Mutational analysis of a minibinder against a bacterial MIP18 family-like protein

Target, a MIP18 family-like domain-containing protein (possibly a single domain of it): MREALREIIDPEIGLNVIQLGLIRNVRIEPDQVMIRMILTTPFCPYGPALIEMTRQKAEQALGIPAFIELGMEMWDFSMMEEGIDLGWGLY

Starting design, a 94-residue minibinder: SPYMRMLINIMLAIWKEARRLGPEALRFFKRHAKEMWGIAMRNAAKLAPVYRRYQHSPPRDLARGVVAALSGEDRKPWAEALRVLEEAARRRNQ

Predicted structure:
Amino acid sequence: MREALREIIDPEIGLNVIQLGLIRNVRIEPDQVMIRMILTTPFCPYGPALIEMTRQKAEQALGIPAFIELGMEMWDFSMMEEGIDLGWGLY
Amino acid sequence: SPYMRMLINIMLAIWKEARRLGPEALRFFKRHAKEMWGIAMRNAAKLAPVYRRYQHSPPRDLARGVVAALSGEDRKPWAEALRVLEEAARRRNQ
């Protein structure tokens, strides 16, 4: 699932939802997956689309219903994925 | 925000340099990244000309430009980060 979610790009920034650290928590249950997600800004016009694409991709990857809960925390740079091929000349 | 990509690029340049210079510099940057990000966000307009001038320069020159553009309490965490990077660089290849 995590690798599948890398396909979902934030169009304002040009990085995927995993690179940006937008997936805050994942709880996989026998018959559903609950994903807590945030956006880089509360006013992102692409927010609803990113949420729905994340839900759909998770459901496709796991073969069970997926649900997105919007998180309360504000995004900051420390949330970005570190160390792994991330951002090394992100142009 | 028109500044978001720029601010991320500034922080990534510094993070990449900290990693290159060793675990002590990287650990310092990770510990203070959230605070440095908050400062960068609230000073984004001041950092735009700095980024335009230094975006192709060595990361420590970019960091030096950022410190010069900041003032007051906002400057202090960035100035300390710069001191850590410069000390690590001196130990590595001086």

The site joins the target loop bearing Glu12 and Ile13 to a longer, mostly loop segment beginning at Trp75. There the target's nonpolar Trp75, Phe77 and Met80 lie among the acidic Asp76, Glu81, Glu82 and Asp85. The binder meets this surface with helices 1 and 2. All structures and effects described here come from calculation, not from experiment. Each step introduces binder mutations into the running best, initially the starting design, and is compared with it.

1. Arginine 5 to lysine and isoleucine 8 to glutamate in helix 1, with lysine 34 to alanine in helix 2, are predicted to destabilize the complex greatly. No reliable binding arrangement emerges. Binder Ile8 had rested against target Ile13, Trp75 and Met80, so a carboxylate here is probably costly to bury. The other two mutations may contribute.

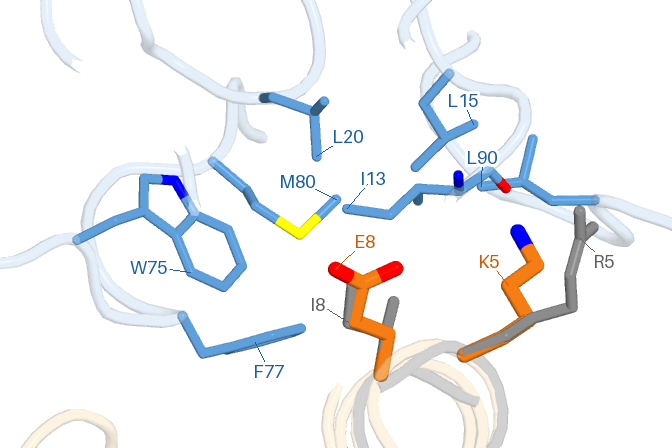
Isoleucine 8 to glutamate and arginine 5 to lysine, overlaid on the earlier pose, with old side chains gray, new ones orange and target residues, including Ile13, Trp75 and Met80, blue. In every panel, a dashed line is a polar contact in that particular model; only those that persist from model to model count as bonds in the text.

2. With methionine 4 to phenylalanine in helix 1 and phenylalanine 29 to valine in helix 2, computed binding goes down. Binder Phe4 keeps target Ile13 and adds Thr40 and Trp75, but the smaller Val29 no longer reaches target Phe77. The binder also loses the Arg5 hydrogen bond to the target backbone and the Ile8 contact with target Met80. These losses apparently outweigh the gains.

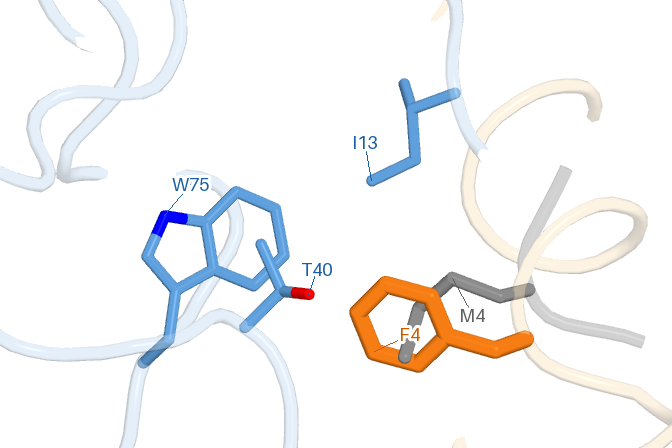
Methionine 4 to phenylalanine, with target Ile13, Thr40 and Trp75.

3. Lysine 30 to threonine and lysine 34 to serine, both in helix 2, leave the score essentially unchanged. The salt bridge from position 30 to target Glu82 disappears, while binder Ser34 replaces packing against target Asp76 with hydrogen bonds to Asp76 and Ser78. One polar interaction may offset another.

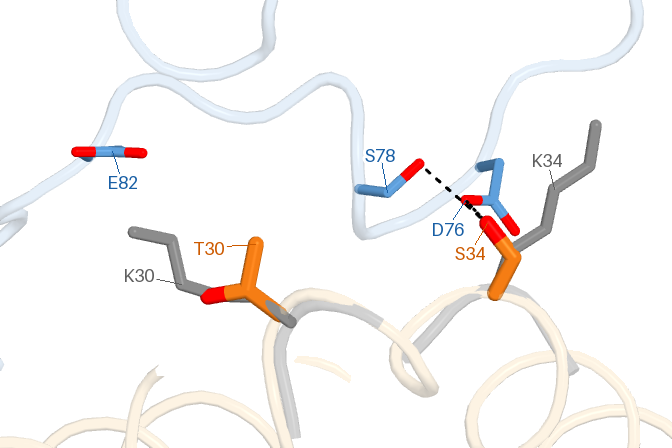
Lysine 34 to serine and lysine 30 to threonine, with target Asp76, Ser78 and Glu82.

4. Methionine 11 to glutamate in helix 1 and lysine 30 to valine in helix 2 are strongly disfavored by the calculation. The binder cannot be placed with confidence. Since step 3 tolerates losing binder Lys30, the likelier cause is the charge replacing Met11, which had lain against the ring of target Phe77.

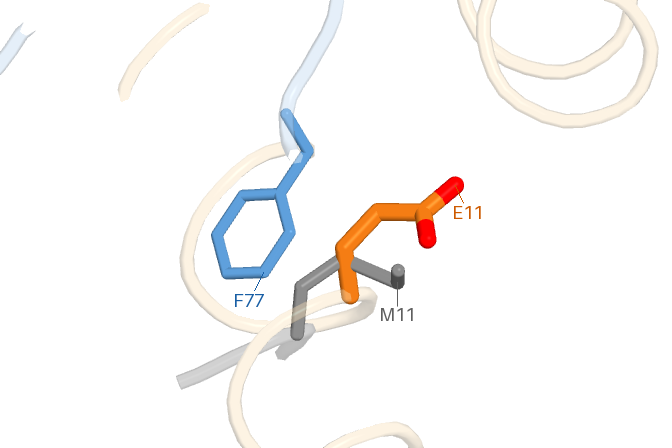
Methionine 11 to glutamate, with target Phe77.

5. Leucine 26 to arginine and alanine 33 to glutamate, both in helix 2, are predicted to strengthen binding. Binder Ala33 only grazed target Phe77 and Ser78, whereas the longer Glu33 packs against both, plausibly filling a gap. Position 26 has no persistent contact before or after. Binder Arg19 gains a hydrogen bond to the backbone of target Ile84, and Arg5 loses its bond to target Ile13. This variant becomes the running best.

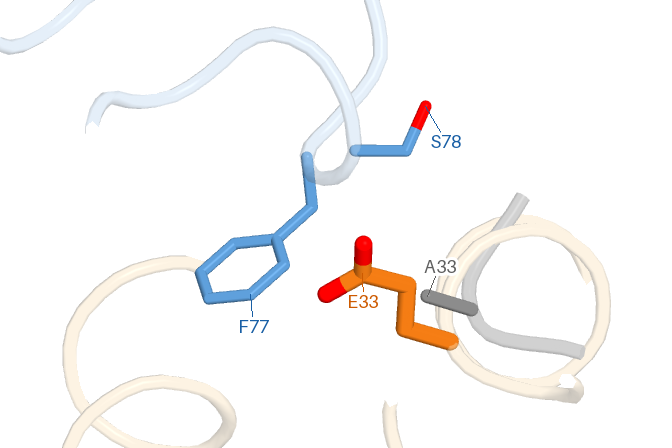
Alanine 33 to glutamate, with target Phe77 and Ser78.

6. Methionine 4 to proline and arginine 5 to glutamine, at the start of helix 1, make a design far inferior by the score. Binder Pro4 gives up the packing against target Ile13 and Trp75, and Gln5 only brushes target Glu12 and Ile13. Binder Arg19 also loses its contacts. Proline's short ring and constrained backbone may loosen this end of the helix from the target.

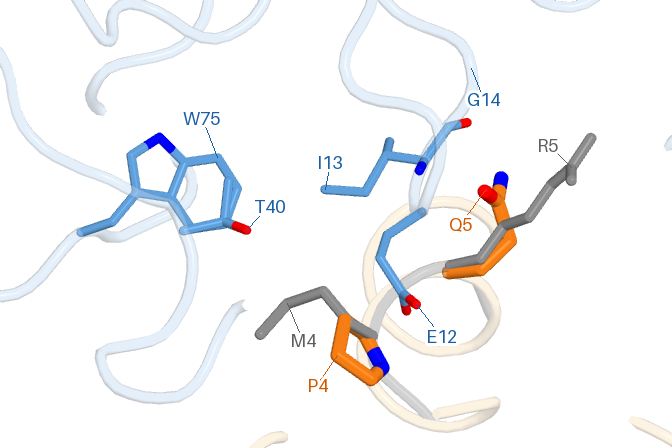
Methionine 4 to proline and arginine 5 to glutamine, with target Glu12, Ile13 and Trp75.

7. Leucine 12 to isoleucine in helix 1 and tryptophan 37 to arginine in helix 2 are predicted to weaken binding severely. The modelled placement becomes uncertain. Binder Leu12 had contacted target Phe77, Met80, Ile84 and Leu86, while Trp37 covered target Trp75, Asp76 and Phe77. Trading a broad aromatic face for a charge is the more drastic change, although isoleucine's branching could also fit poorly.

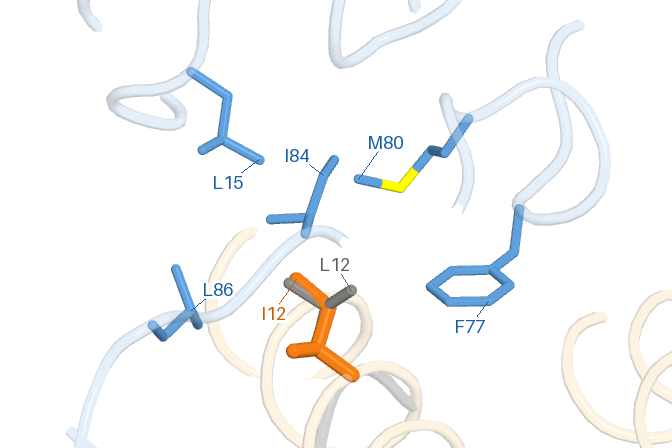
Leucine 12 to isoleucine, overlaid on the earlier pose, with target Phe77, Met80, Ile84 and Leu86.

8. Isoleucine 8 to leucine and arginine 19 to glutamate, both in helix 1, are disfavored by the calculation. Binder Leu8 retains its nonpolar partners and adds target Phe77, but Glu19 loses the contact with target Gly83 and the hydrogen bond to Ile84. Negative charge probably suits this acidic segment poorly. Packing also lapses between binder Arg5 and target Ile13, and between binder Leu12 and target Ile84.

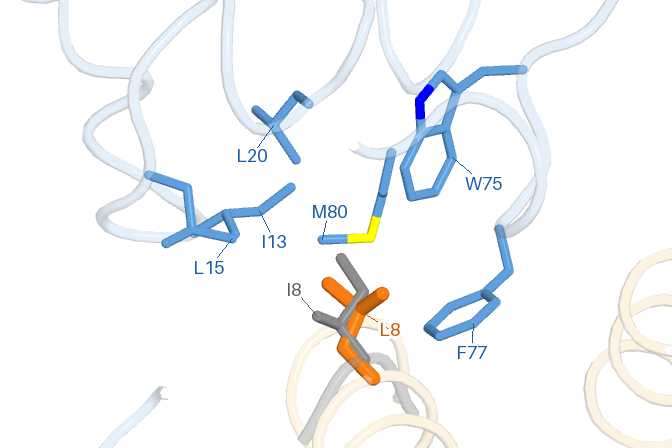
Isoleucine 8 to leucine, with target Ile13, Trp75, Phe77 and Met80.

9. Leucine 12 to alanine in helix 1, glutamine 55 to asparagine in a loop and leucine 62 to phenylalanine in helix 3 leave computed binding about level. Binder Ala12 keeps only target Phe77. Meanwhile Asn55, Phe62 and neighboring binder residues gather around target Trp88, which may compensate for the lost leucine.

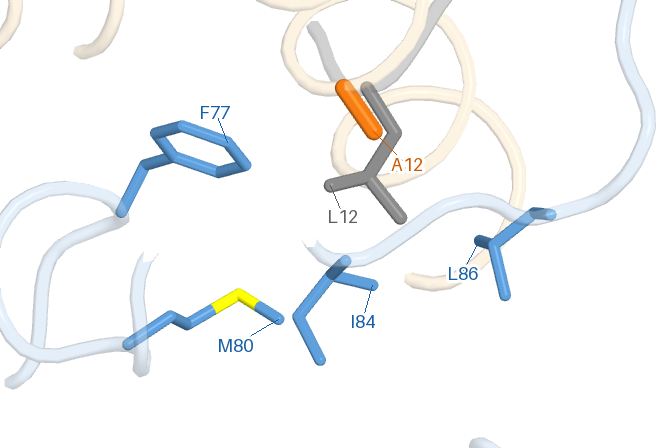
Leucine 12 to alanine, with target Phe77, Met80, Ile84 and Leu86.

10. Methionine 4 to phenylalanine and arginine 5 to phenylalanine in helix 1, with tyrosine 51 to valine in helix 2, are neutral by the score. Both new rings lie against target Ile13, and Phe4 adds target Thr40, while the shorter Val51 lets go of target Leu90. Phenylalanine thus seems acceptable at position 4, pointing to Val29 as the liability in step 2.

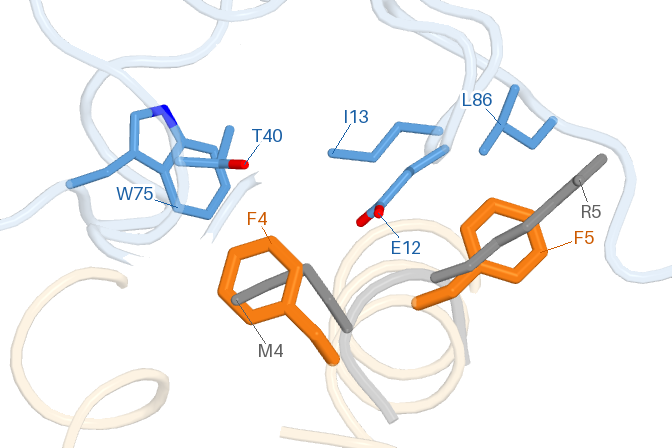
Methionine 4 and arginine 5 to phenylalanine, with target Ile13, Thr40 and Trp75.

11. Arginine 5 to lysine and tryptophan 15 to arginine, both in helix 1, are predicted to stabilize the complex. Binder Arg15 preserves the packing against target Phe77 and adds hydrogen bonds to the backbone of target Met80 and Glu81. A long side chain with a charged tip plausibly suits this border between nonpolar and acidic surface. Binder Lys5 only skims the target, and Arg19 loses its hold. Both mutations enter the running best.

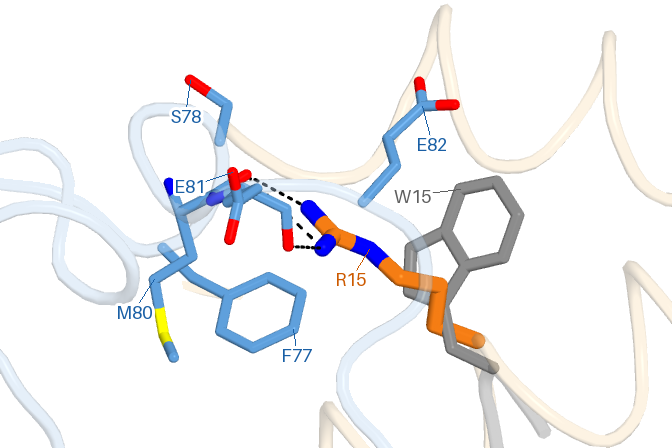
Tryptophan 15 to arginine, with target Phe77, Met80, Glu81 and Glu82.

12. With asparagine 9 to tyrosine and arginine 19 to threonine in helix 1, and isoleucine 39 to threonine in helix 2, computed binding goes up. Binder Asn9 scarcely reached target Leu86, whereas Tyr9 packs against it and hydrogen bonds to the backbone of target Ile13. Neither threonine makes a lasting contact. Binder Arg15 exchanges its bond to target Met80 for a salt bridge with Glu82, and Lys5 and Phe29 regain packing. The gain may be shared among these changes, and all three mutations are carried forward.

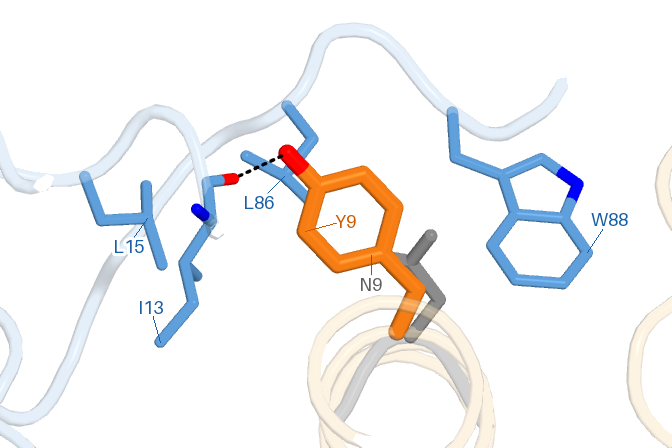
Asparagine 9 to tyrosine, with target Ile13, Leu15, Leu86 and Trp88.

13. Tyrosine 9 to glutamate in helix 1 and glutamate 33 to aspartate in helix 2 have no clear effect on predicted binding. Binder Glu9 trades the tyrosine's contacts for target Trp88, Asp33 still packs against target Phe77 and Ser78, and Lys34 gains a salt bridge with target Asp76. The tyrosine's hydrogen bond therefore appears replaceable.

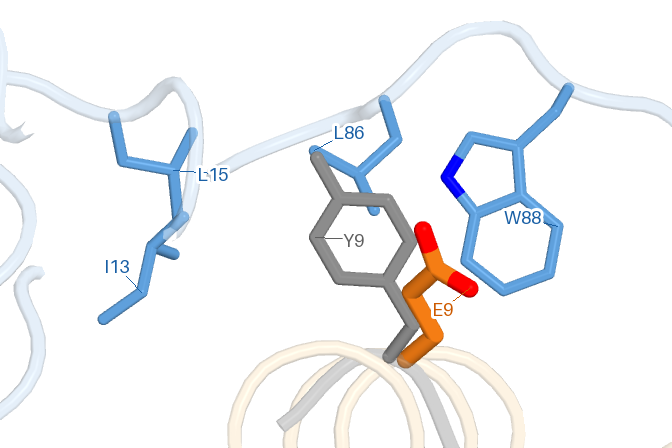
Tyrosine 9 to glutamate, with target Ile13, Leu86 and Trp88.

14. Alanine 13 to leucine and lysine 16 to glutamate, both in helix 1, give much the same score. Binder Leu13 just reaches target Leu86, and Glu16 turns a salt bridge with target Asp85 into a pairing of like charges. The contacts do not explain why this costs so little.

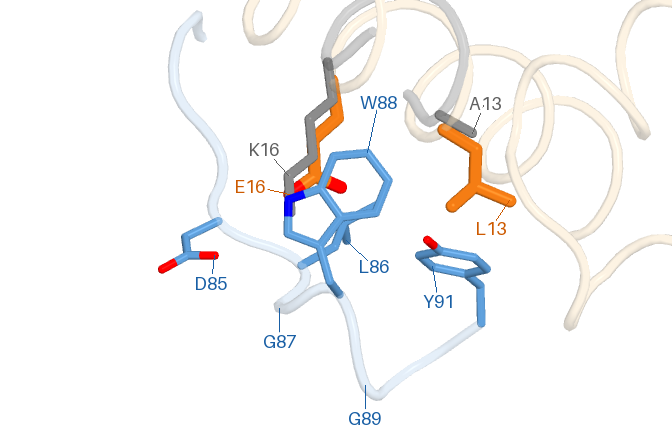
Lysine 16 to glutamate and alanine 13 to leucine, with target Asp85, Leu86 and Trp88.

15. Lysine 5 to tyrosine, methionine 11 to aspartate and alanine 13 to aspartate, all in helix 1, are predicted to destabilize the complex severely. No dependable model of the interface results. As in step 4, an acid replaces the methionine beside target Phe77, which suggests a common cause, though neither step isolates it.

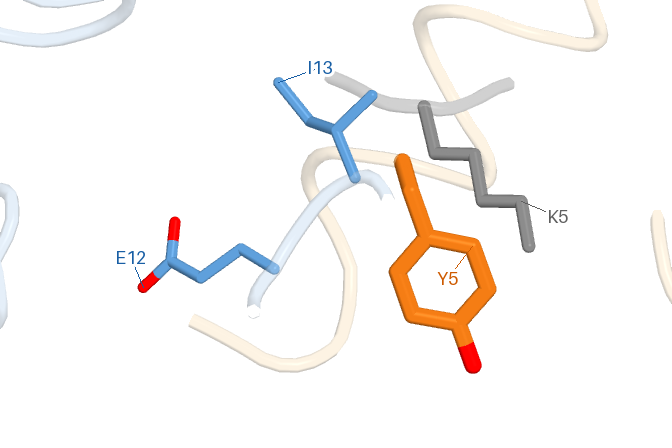
Lysine 5 to tyrosine, with target Glu12 and Ile13.

16. Lysine 5 to tyrosine in helix 1, with lysine 34 to leucine and tyrosine 54 to tryptophan in helix 2, is inferior by the score. Binder Tyr5 keeps target Ile13 and adds Trp88, but Tyr9 loses its hydrogen bond. Binder Leu34 keeps target Asp76 and drops Ser78, and position 54 stays out of contact. A purely nonpolar side chain may be a poor partner for Asp76.

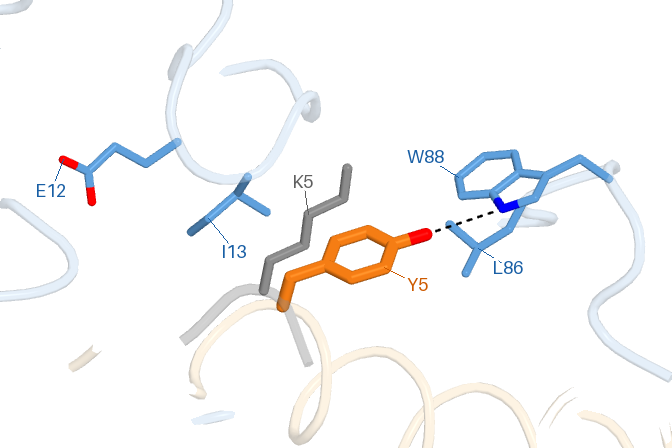
Lysine 5 to tyrosine, with target Ile13, Leu86 and Trp88.

17. Alanine 13 to tyrosine and lysine 16 to arginine, both in helix 1, are neither favored nor disfavored by the calculation. Binder Tyr13 packs against target Tyr91, and Arg16 leaves target Asp85 to hydrogen bond with the Tyr91 backbone. These contacts at the target's terminus seem to bring no net benefit.

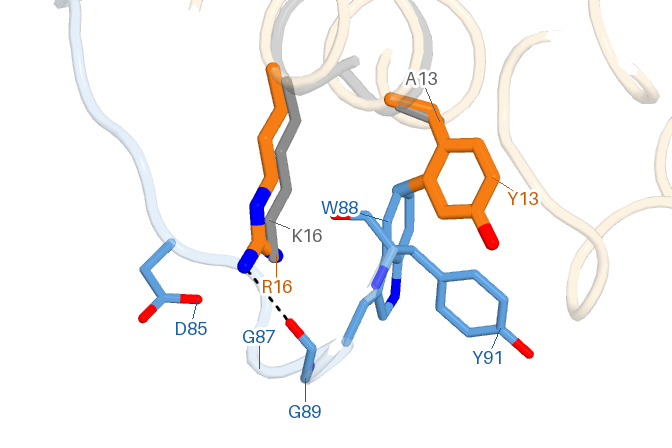
Lysine 16 to arginine and alanine 13 to tyrosine, with target Asp85, Trp88 and Tyr91.

18. Lysine 16 to arginine in helix 1 and glutamate 33 to alanine in helix 2 are predicted to weaken binding. Binder Arg16 again moves from target Asp85 to Tyr91, and Ala33 hardly reaches target Phe77 and Ser78. Because step 17 tolerates Arg16, the shortened side chain at position 33 is the likelier cause, consistent with step 5.

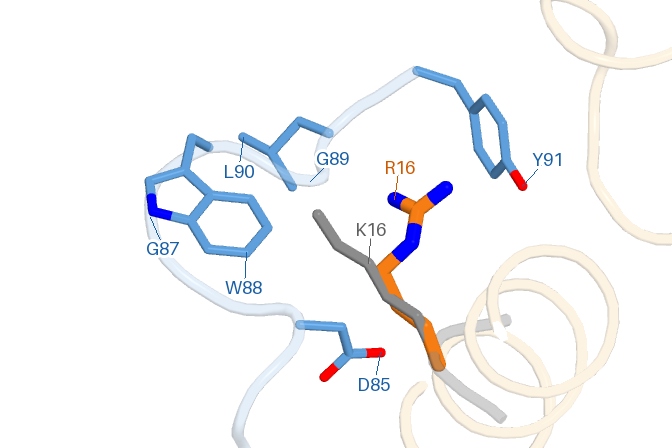
Lysine 16 to arginine, with target Asp85 and Tyr91.

19. With tyrosine 9 to leucine in helix 1, and glutamate 33 to lysine and lysine 34 to arginine in helix 2, computed binding goes down. Binder Leu9 keeps target Leu86 but cannot form the tyrosine's hydrogen bond. Binder Lys33 and Arg34 form salt bridges with target Glu82 and Asp76, respectively, while Lys30 loses its bridge and Arg15 leaves target Phe77. The added positive charge may merely compete for Glu82.

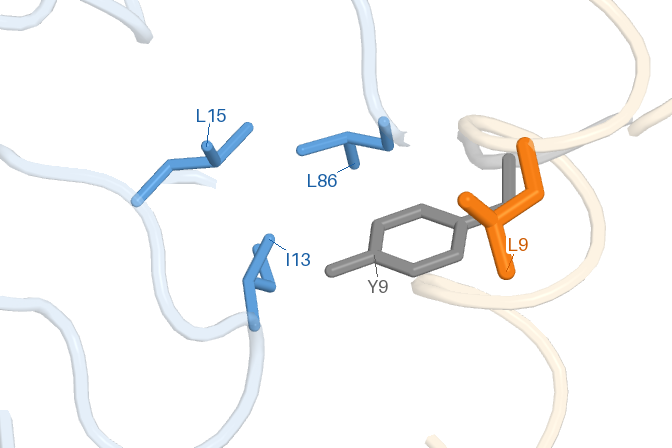
Tyrosine 9 to leucine, with target Ile13, Leu15 and Leu86.

The best design overall is that of step 12, which includes the mutations of steps 5 and 11. It is far superior to the start by the score, and its interface is predicted with confidence.

Final design: SPYMKMLIYIMLAIRKEATRLGPEARRFFKRHEKEMWGTAMRNAAKLAPVYRRYQHSPPRDLARGVVAALSGEDRKPWAEALRVLEEAARRRNQ

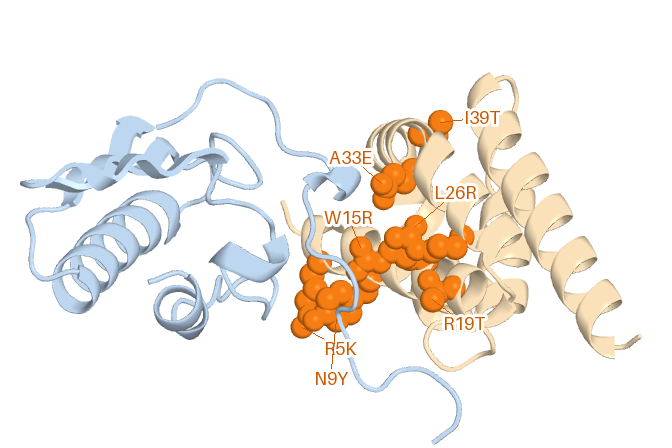
The final complex, with the target pale blue, the binder pale orange and side chains that differ from the start as orange spheres.

The predictions favor a nonpolar center on target Ile13, Trp75, Phe77 and Met80, supplied by binder Met4, Ile8, Met11, Leu12, Phe29 and Trp37. Around it they favor arginine at position 15, which combines packing with hydrogen bonding, and an acid at position 33, which reaches target Phe77 and Ser78 better than alanine does. Tyrosine suits position 9, although it appears replaceable. In the final model, binder Arg15, Arg26 and Lys30 pair with target Glu82, and Lys16 with Asp85, but the bridges from positions 16 and 30 seem dispensable. Since mutations are always tested in groups, each assignment remains an inference. On that basis, the predictions argue against acids at positions 8, 11 and 19, proline at 4, a small side chain at 29 and replacement of the aromatic ring at 37 with a charge.